Client: The target is a bacterial peptidase A2 domain-containing protein: MKKMKFDYIKIGPHKRPIIPVRLSYKNSAVNVPALIDSGADFNVFHLSIAKDLGLSLNMDKPIIFGGVGEKSQKLTGFLAVLDLMIYNRGESVSFSTPIVFTNDIPSNGFSLLGEIGFFDHLGQISFFYKRGKINLEV

The starting minibinder is: MRFRELRMSRRKARQLFERIREDGNVAPADLSVAEMRITDDGDVVLTFPDDDPTFPVLERILKSLQ

Folding the sequences together gives this model.
């Protein structure tokens, strides 16, 4: 079990539990700031990241998924199973996880770490909002 | 029937996705899943078009899990 500590990130007037993750595919990797979001059913990343990774997405076979936002609106995207690495200050942990790549999240919004494929790998997560800290046990 | 479903617990879903990476019969970036959702009971459901070649491969992996 690894213990990792992160800081909340200030976004305008808000503090958000955004952590760095790294997605890897073949010889490519992309570092992504991603929002820890227990209200998201799945990991949902911007489609542009799939391009940066060199994924060959079949545009004729989109996936329908939900669990993003309060109204449970169904969205479309493209599913891949990739290695996701959580890292900070020389500590890291990686696991294979489903990622849905989509344009249905706003371009100024963050990619999301959701219940299936992120939270279900954690032993514990603690949010210390007033101290601005997040502790993960993986 | 136009679609087929695989329904599994959250634990088995995690194991399935780990096994897809290790299994040479399904490329991680070529998944032909039409829908992915969590049921009210907390299970994960993957939906496939009828006759999709990915379904029998994932079904075999799923049945091999404990």
């Amino acid at each position: 079990m690894k213990k990792m500590k992160f800081d909340y990130i200030k976004i305008g007037p808000h503090k958000r539990p955004i952590i760095p993750v790294r997605l890897s595919y073949k010889n490519s990797a992309v570092n992504v700031p991603a929002l820890i979001d227990s209200g998201a059913d799945f990991n949902v990343f911007h489609l542009s990241i799939a391009k940066d990774l060199g994924l060959s997405l079949n545009m004729d076979k989109p996936i329908i998924f939900g669990g993003v936002g309060e109204k449970s609106q169904k969205l479309t995207g493209f599913l891949a199973v990739l290695d996701l690495m959580i890292y900070n200050r020389g500590e890291s942990v990686s696991f294979s996880t489903p990622i849905v790549f989509t344009n249905d999240i706003p371009s100024n919004g963050f990619s999301l770490l959701g219940e299936i494929g992120f939270f279900d790998h954690l032993g514990q997560i603690s949010f210390f909002y007033k101290r601005g800290k997040i502790n993960l046990e993986v | 029937m136009r679609f087929r479903e695989l329904r599994m617990s959250r634990r088995k879903a995690r194991q399935l996705f780990e096994r897809i990476r290790e299994d040479g019969n399904v490329a991680p970036a070529d998944l032909s899943v039409a829908e992915m959702r969590i049921t009210d009971d907390g299970d994960v459901v993957l939906t496939f078009p009828d006759d999709d070649p990915t379904f029998p491969v994932l079904e075999r992996i799923l049945k091999s899990l404990q």

Consultant: Every structure and binding outcome here is a computer prediction, not a measurement.

Client: The first round makes A29→D + E35→H in the binder. What happens?

Consultant: Predicted binding is about unchanged, so the starting design remains the incumbent. In the binder's loop, D29 keeps alanine's packing on target Y25 and adds hydrogen bonds to Y25 and the target backbone. On the binder's second strand, H35 loses the salt bridge to target K74. Gain and loss may cancel.

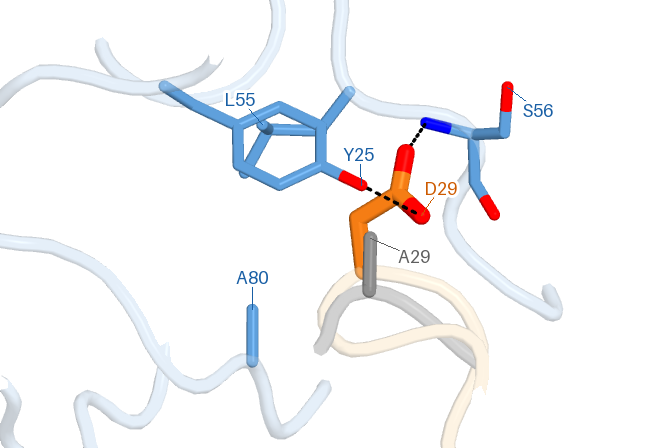
A29→D near target Y25, L55 and S56, with the old side chain gray, the new one orange and target residues blue. Throughout, dashed lines are the polar contacts of just the one model drawn; only those that persist from model to model count as bonds in the text.

Client: What about M36→L + R37→E + I38→R, along that strand?

Consultant: The set is predicted to be tolerated, without gain, and is not kept. L36 gives up methionine's contact with target L79, position 37 stays peripheral, and R38 adds salt bridges to target D41 and E115. Pairing more charges brings no net benefit in this combination.

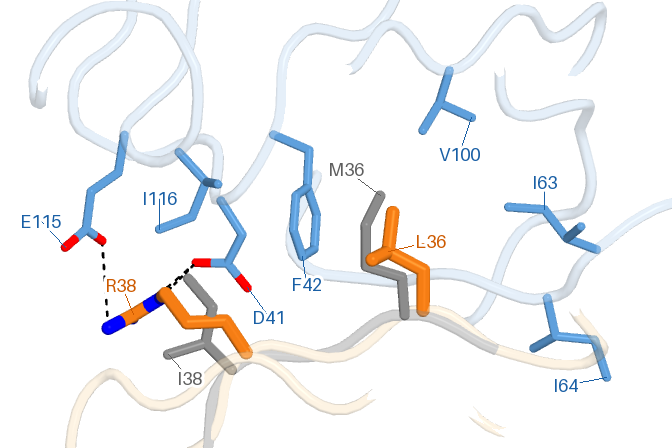
M36→L and I38→R among target D41, F42, I63 and E115.

Client: And L31→K in the loop?

Consultant: It is predicted to be severely damaging. Binder L31 rests against target L79, and with lysine no reliable complex emerges. A charged side chain probably suits this hydrophobic spot poorly.

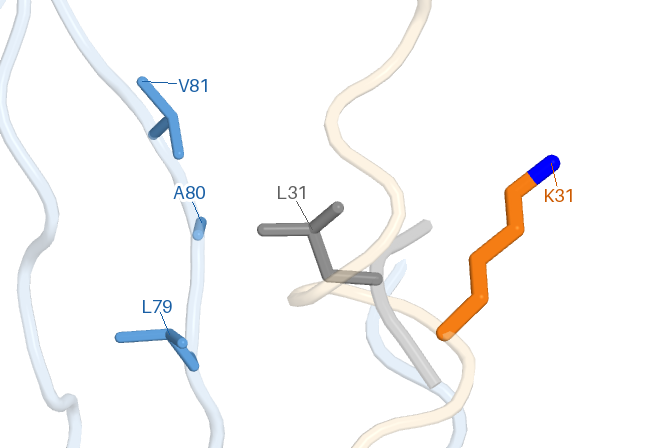
L31→K beside target L79, A80 and V81.

Client: How does I20→R + A29→L + E35→A fare?

Consultant: It comes out far behind in the prediction, with no dependable placement. In the incumbent, I20 on the first helix meets target V81, A29 meets target Y25, and E35 pairs with target K74. Putting charge against valine or removing the salt bridge could hurt, but neither is isolated.

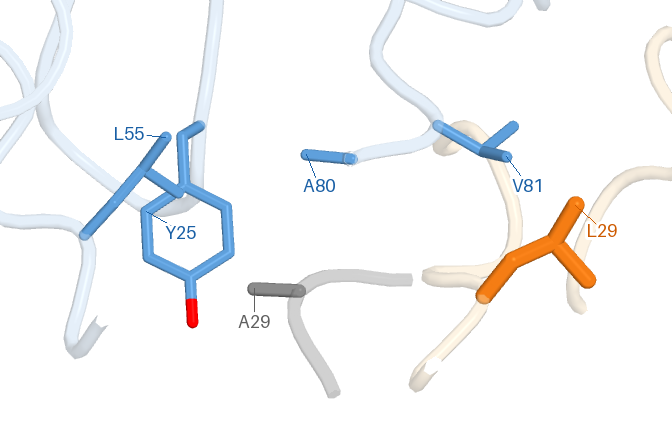
A29→L near target Y25 and L55, with the variant laid onto the earlier design's pose.

Client: What does E18→L + R21→Q + A34→V do?

Consultant: It is expected to reduce affinity. On the helix, Q21 trades arginine's salt bridge with target D83 for a hydrogen bond to the backbone of target V81. L18 gains packing on target F95 and H121, and V34 keeps its backbone bond to target I64. The lost charge pair is a plausible cause.

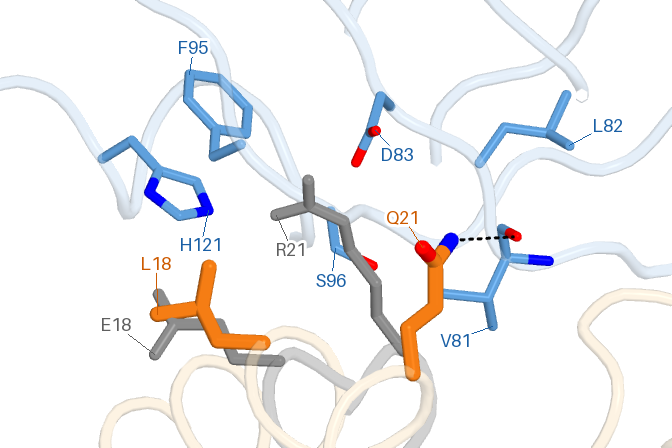
R21→Q and E18→L near target V81, D83, F95 and H121.

Client: And I20→G + A34→S?

Consultant: The pair is disfavored by the calculation. Glycine has no side chain to cover target V81 and tends to destabilize helices. S34 preserves the backbone bond to target I64, so I suspect position 20 more.

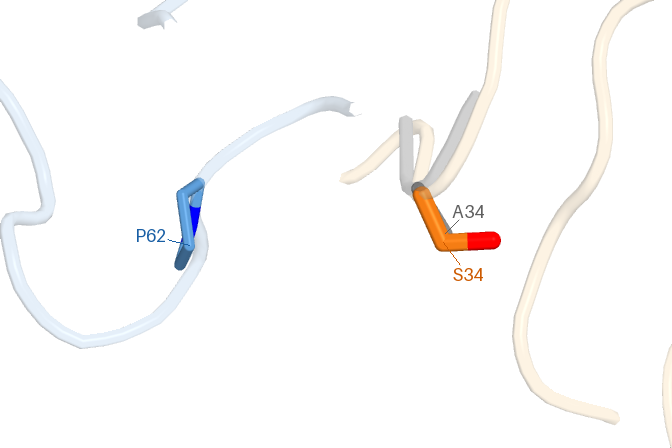
A34→S beside target P62.

Client: What comes of V33→Y + A34→Y + E35→I?

Consultant: It is predicted to impair binding badly, leaving no convincing bound arrangement. Originally, V33 fits against target I63 and L79, A34 bonds to the target backbone, and E35 pairs with target K74. Two bulky rings may crowd this stretch while isoleucine removes its charge.

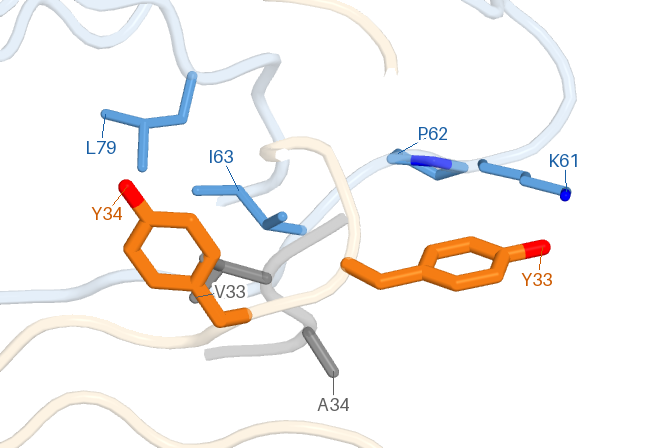
V33→Y and A34→Y near target K61, P62, I63 and L79.

Client: How about E18→R + D30→N + I38→L?

Consultant: This is predicted to improve binding, and all three replacements enter the incumbent. Binder D30 only grazes target S56, whereas N30 lies against target L57 and N58. L38 keeps contact with target D41 and I116 and reaches E115, while R18 stays marginal. Positions 30 and 38 look the likelier contributors, but the credit cannot be divided.

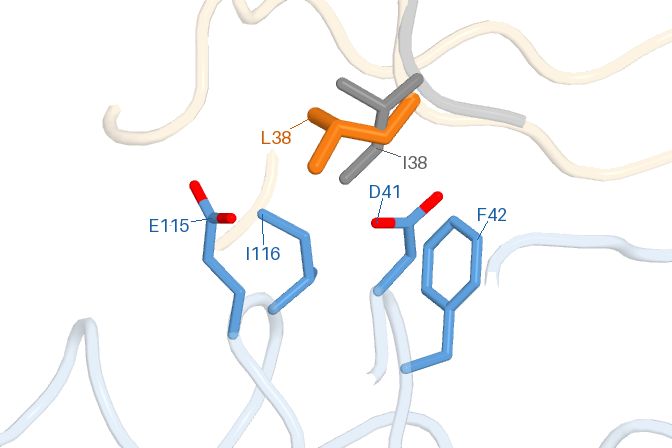
I38→L among target D41, F42, E115 and I116.

Client: What does I20→V do on that background?

Consultant: It comes out level in the prediction, so I20 stays. Valine still touches target V81, suggesting that a slightly smaller branched hydrophobic residue is enough.

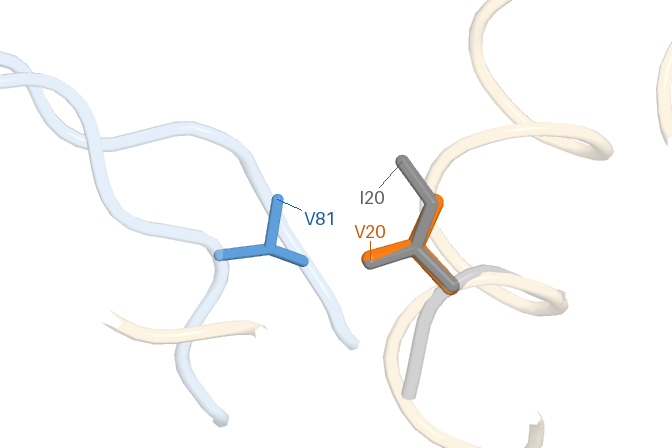
I20→V beside target V81.

Client: And F17→M + I20→M, both on the helix?

Consultant: They are expected to reduce affinity sharply. M17 still meets target V81 and P98, as phenylalanine does, but M20 hardly reaches V81. That modest contact change does not fully explain the drop. Flexible methionines may fit less snugly than a ring and a branched chain.

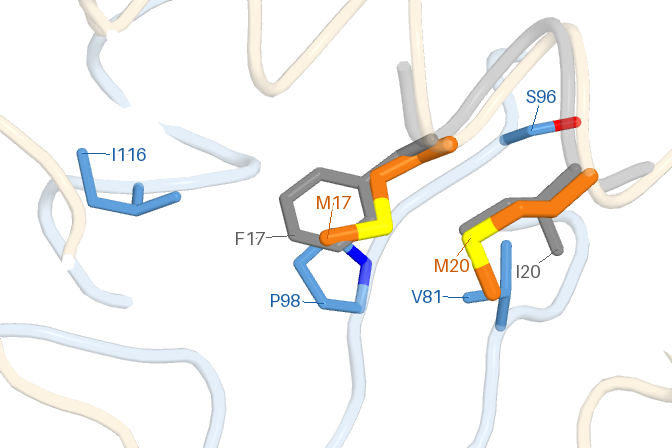
F17→M and I20→M near target V81, S96 and P98.

Client: What about F17→L + E35→M + L38→F?

Consultant: The calculation strongly disfavors it and finds no trustworthy pose. The binder loses its ring against target V81 and P98 and its charge opposite target K74, and adds bulk near target I116. Any of these could be responsible.

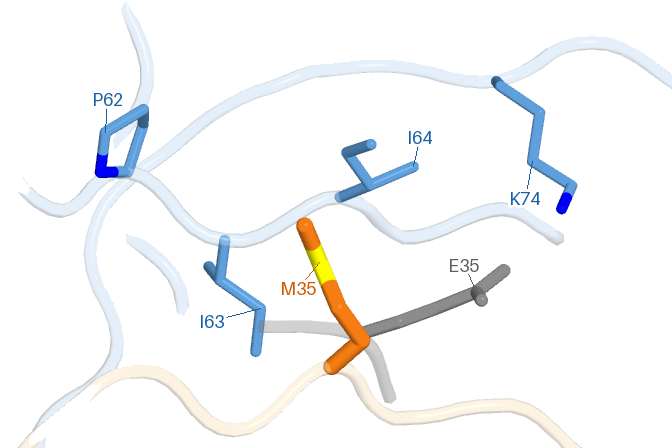
E35→M near target I64 and K74, with the variant laid onto the earlier design's pose.

Client: How does the round with V33→P go?

Consultant: Proline is predicted to be advantageous and joins the incumbent. It retains valine's packing on target I63 and L79, while binder S32 picks up target K61 and binder M36 picks up target I63. Its ring restricts the backbone, which may hold the loop in a shape that seats its neighbors well.

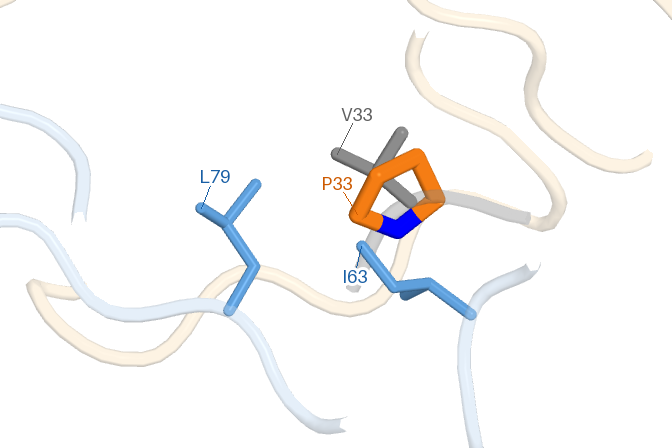
V33→P beside target I63 and L79.

Client: And L31→H?

Consultant: It is predicted to impair binding. Histidine loses leucine's contact with target L79 and finds no stable substitute, and binder S32 comes away from target K61. Together with the lysine result, this suggests a need for nonpolar packing here.

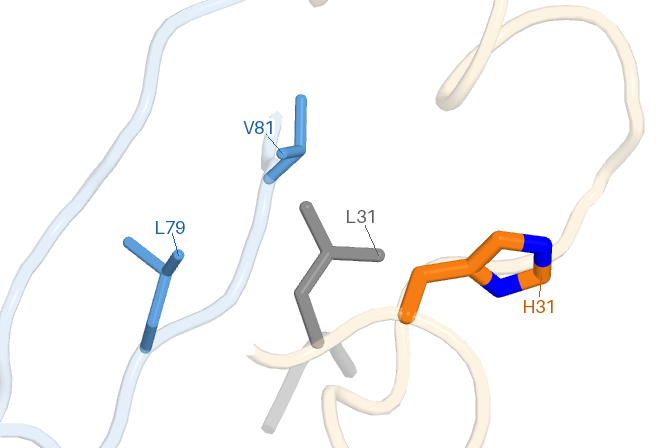
L31→H near target L79 and V81.

Client: What happens with R10→K on the helix?

Consultant: Expected affinity is about the same, and R10 is retained. Lysine reproduces both the salt bridge to target E115 and the packing on target I116, so either long, positive side chain seems to serve. A new salt bridge between binder D40 and target K71 brings no evident advantage.

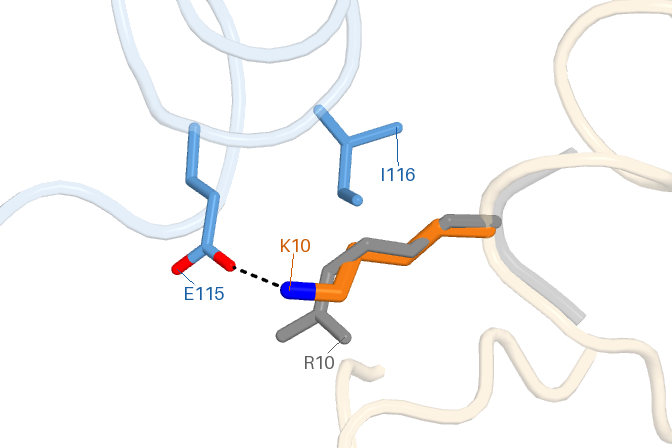
R10→K beside target E115 and I116.

Client: And E35→Q alone?

Consultant: It comes out behind in the prediction. Glutamine still lies against target I64 and adds a hydrogen bond to the backbone of target G66, while binder M36 shifts its contacts. However, the salt bridge to target K74 disappears. Because the two side chains are similar in size, the charge is probably what matters.

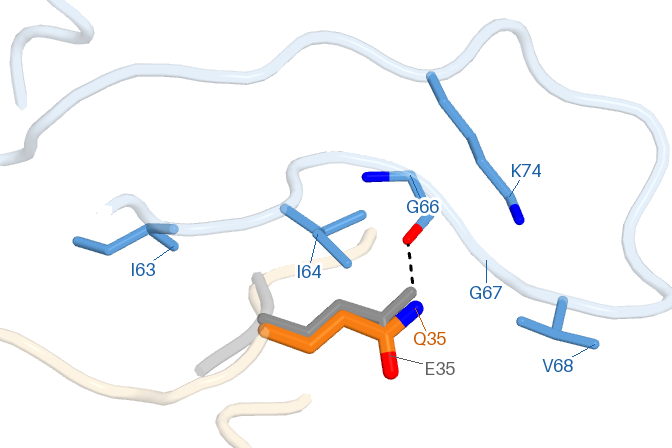
E35→Q near target I64, G66 and K74.

Client: What about A27→D + D50→E, both in loops?

Consultant: The pair is favored by the calculation and carried forward. Neither position makes a lasting target contact before or after, so the contacts do not explain the gain. Loop shape or the added negative charge might play a part.

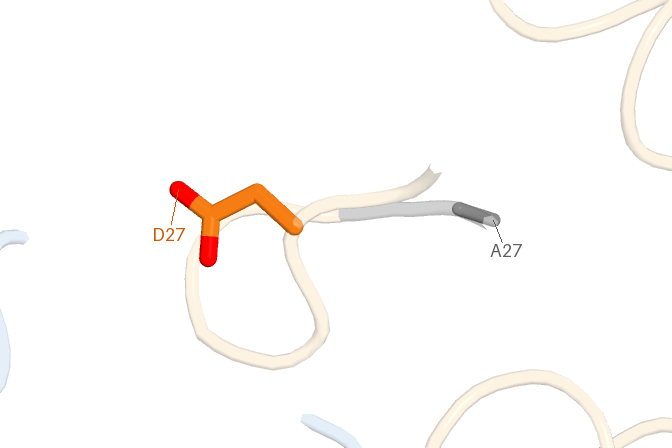
A27→D, with the old binder laid onto the new pose and no target residue close enough to draw.

Client: How does F17→Y + R37→Q + L38→P compare?

Consultant: It is predicted to be very damaging, with no credible docking. Tyrosine adds a hydroxyl where F17 meets nonpolar target V81 and P98. Proline may distort the strand where L38 meets target F42 and I116. Binder R37 only brushes the target, making it a weaker suspect.

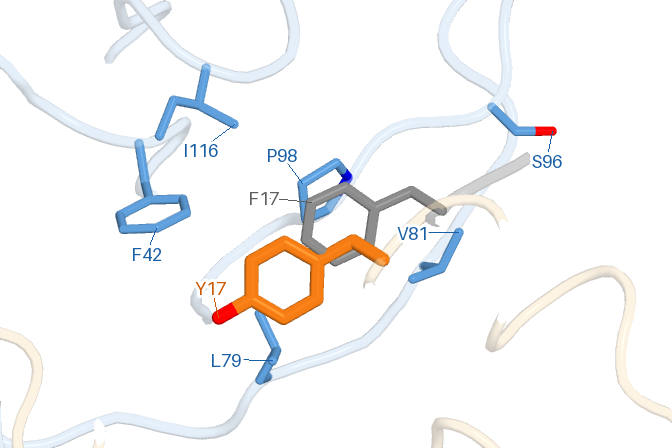
F17→Y among target F42, V81, P98 and I116.

Client: And M36→L by itself?

Consultant: It is predicted to be tolerated but no better, so M36 stays. Leucine keeps the packing on target F42 and I63 and the backbone bond to target I64. Methionine's extra reach to target L79 appears dispensable.

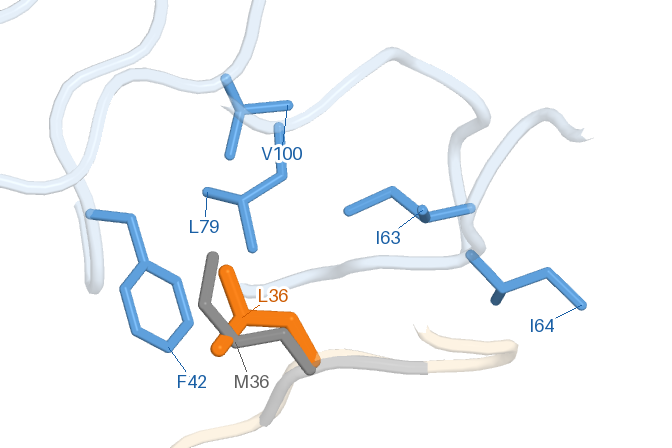
M36→L near target F42, I63, I64 and L79.

Client: What does R10→L + A29→Y + P33→Y give?

Consultant: It falls far behind in the prediction, and the binder cannot be placed with confidence. L10 cannot form arginine's salt bridge to target E115, and large rings replace compact residues facing target Y25, I63 and L79. Both variants with binder Y33 fare badly, though neither isolates it.

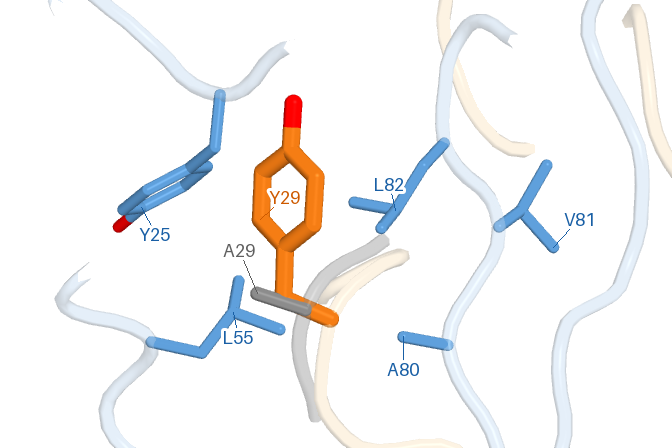
A29→Y near target Y25, L55 and V81.

Client: Which design is best overall?

Consultant: The incumbent carrying E18→R + A27→D + D30→N + V33→P + I38→L + D50→E, which is predicted to bind far better than the start. Its sequence is: MRFRELRMSRRKARQLFRRIREDGNVDPANLSPAEMRLTDDGDVVLTFPEDDPTFPVLERILKSLQ

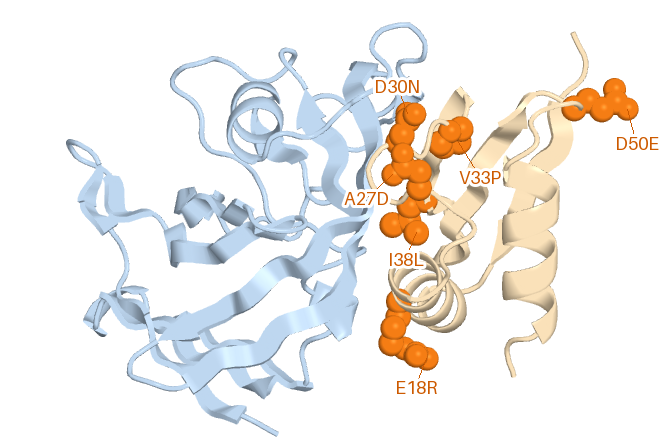
The final complex, with the target pale blue, the binder pale orange and side chains that differ from the start as orange spheres.

Client: So what does this target want from a binder?

Consultant: The predictions favor closely fitted hydrophobic packing flanked by charge pairs. On the binder's helix, that means F17 and a branched isoleucine or valine at 20 over target V81, arginine or lysine at 10 facing target E115, and probably R21 facing target D83.

In the binder's loop, they favor L31 and a compact, rigid P33 against target L79, with P28 bonding to the backbone of target V81. On its strand, A34 and M36 form backbone bonds to target I64, negative E35 pairs with target K74, and either methionine or leucine at 36 covers target F42. Binder N30 and L38 are supported only as part of a group, as are R18, D27 and E50.

The predictions argue against lysine or histidine at 31, paired methionines at 17 and 20, and simply removing the charge at 35. With less certainty, because other replacements accompany them, they also discourage glycine or arginine at 20, tyrosine at 33 and proline at 38.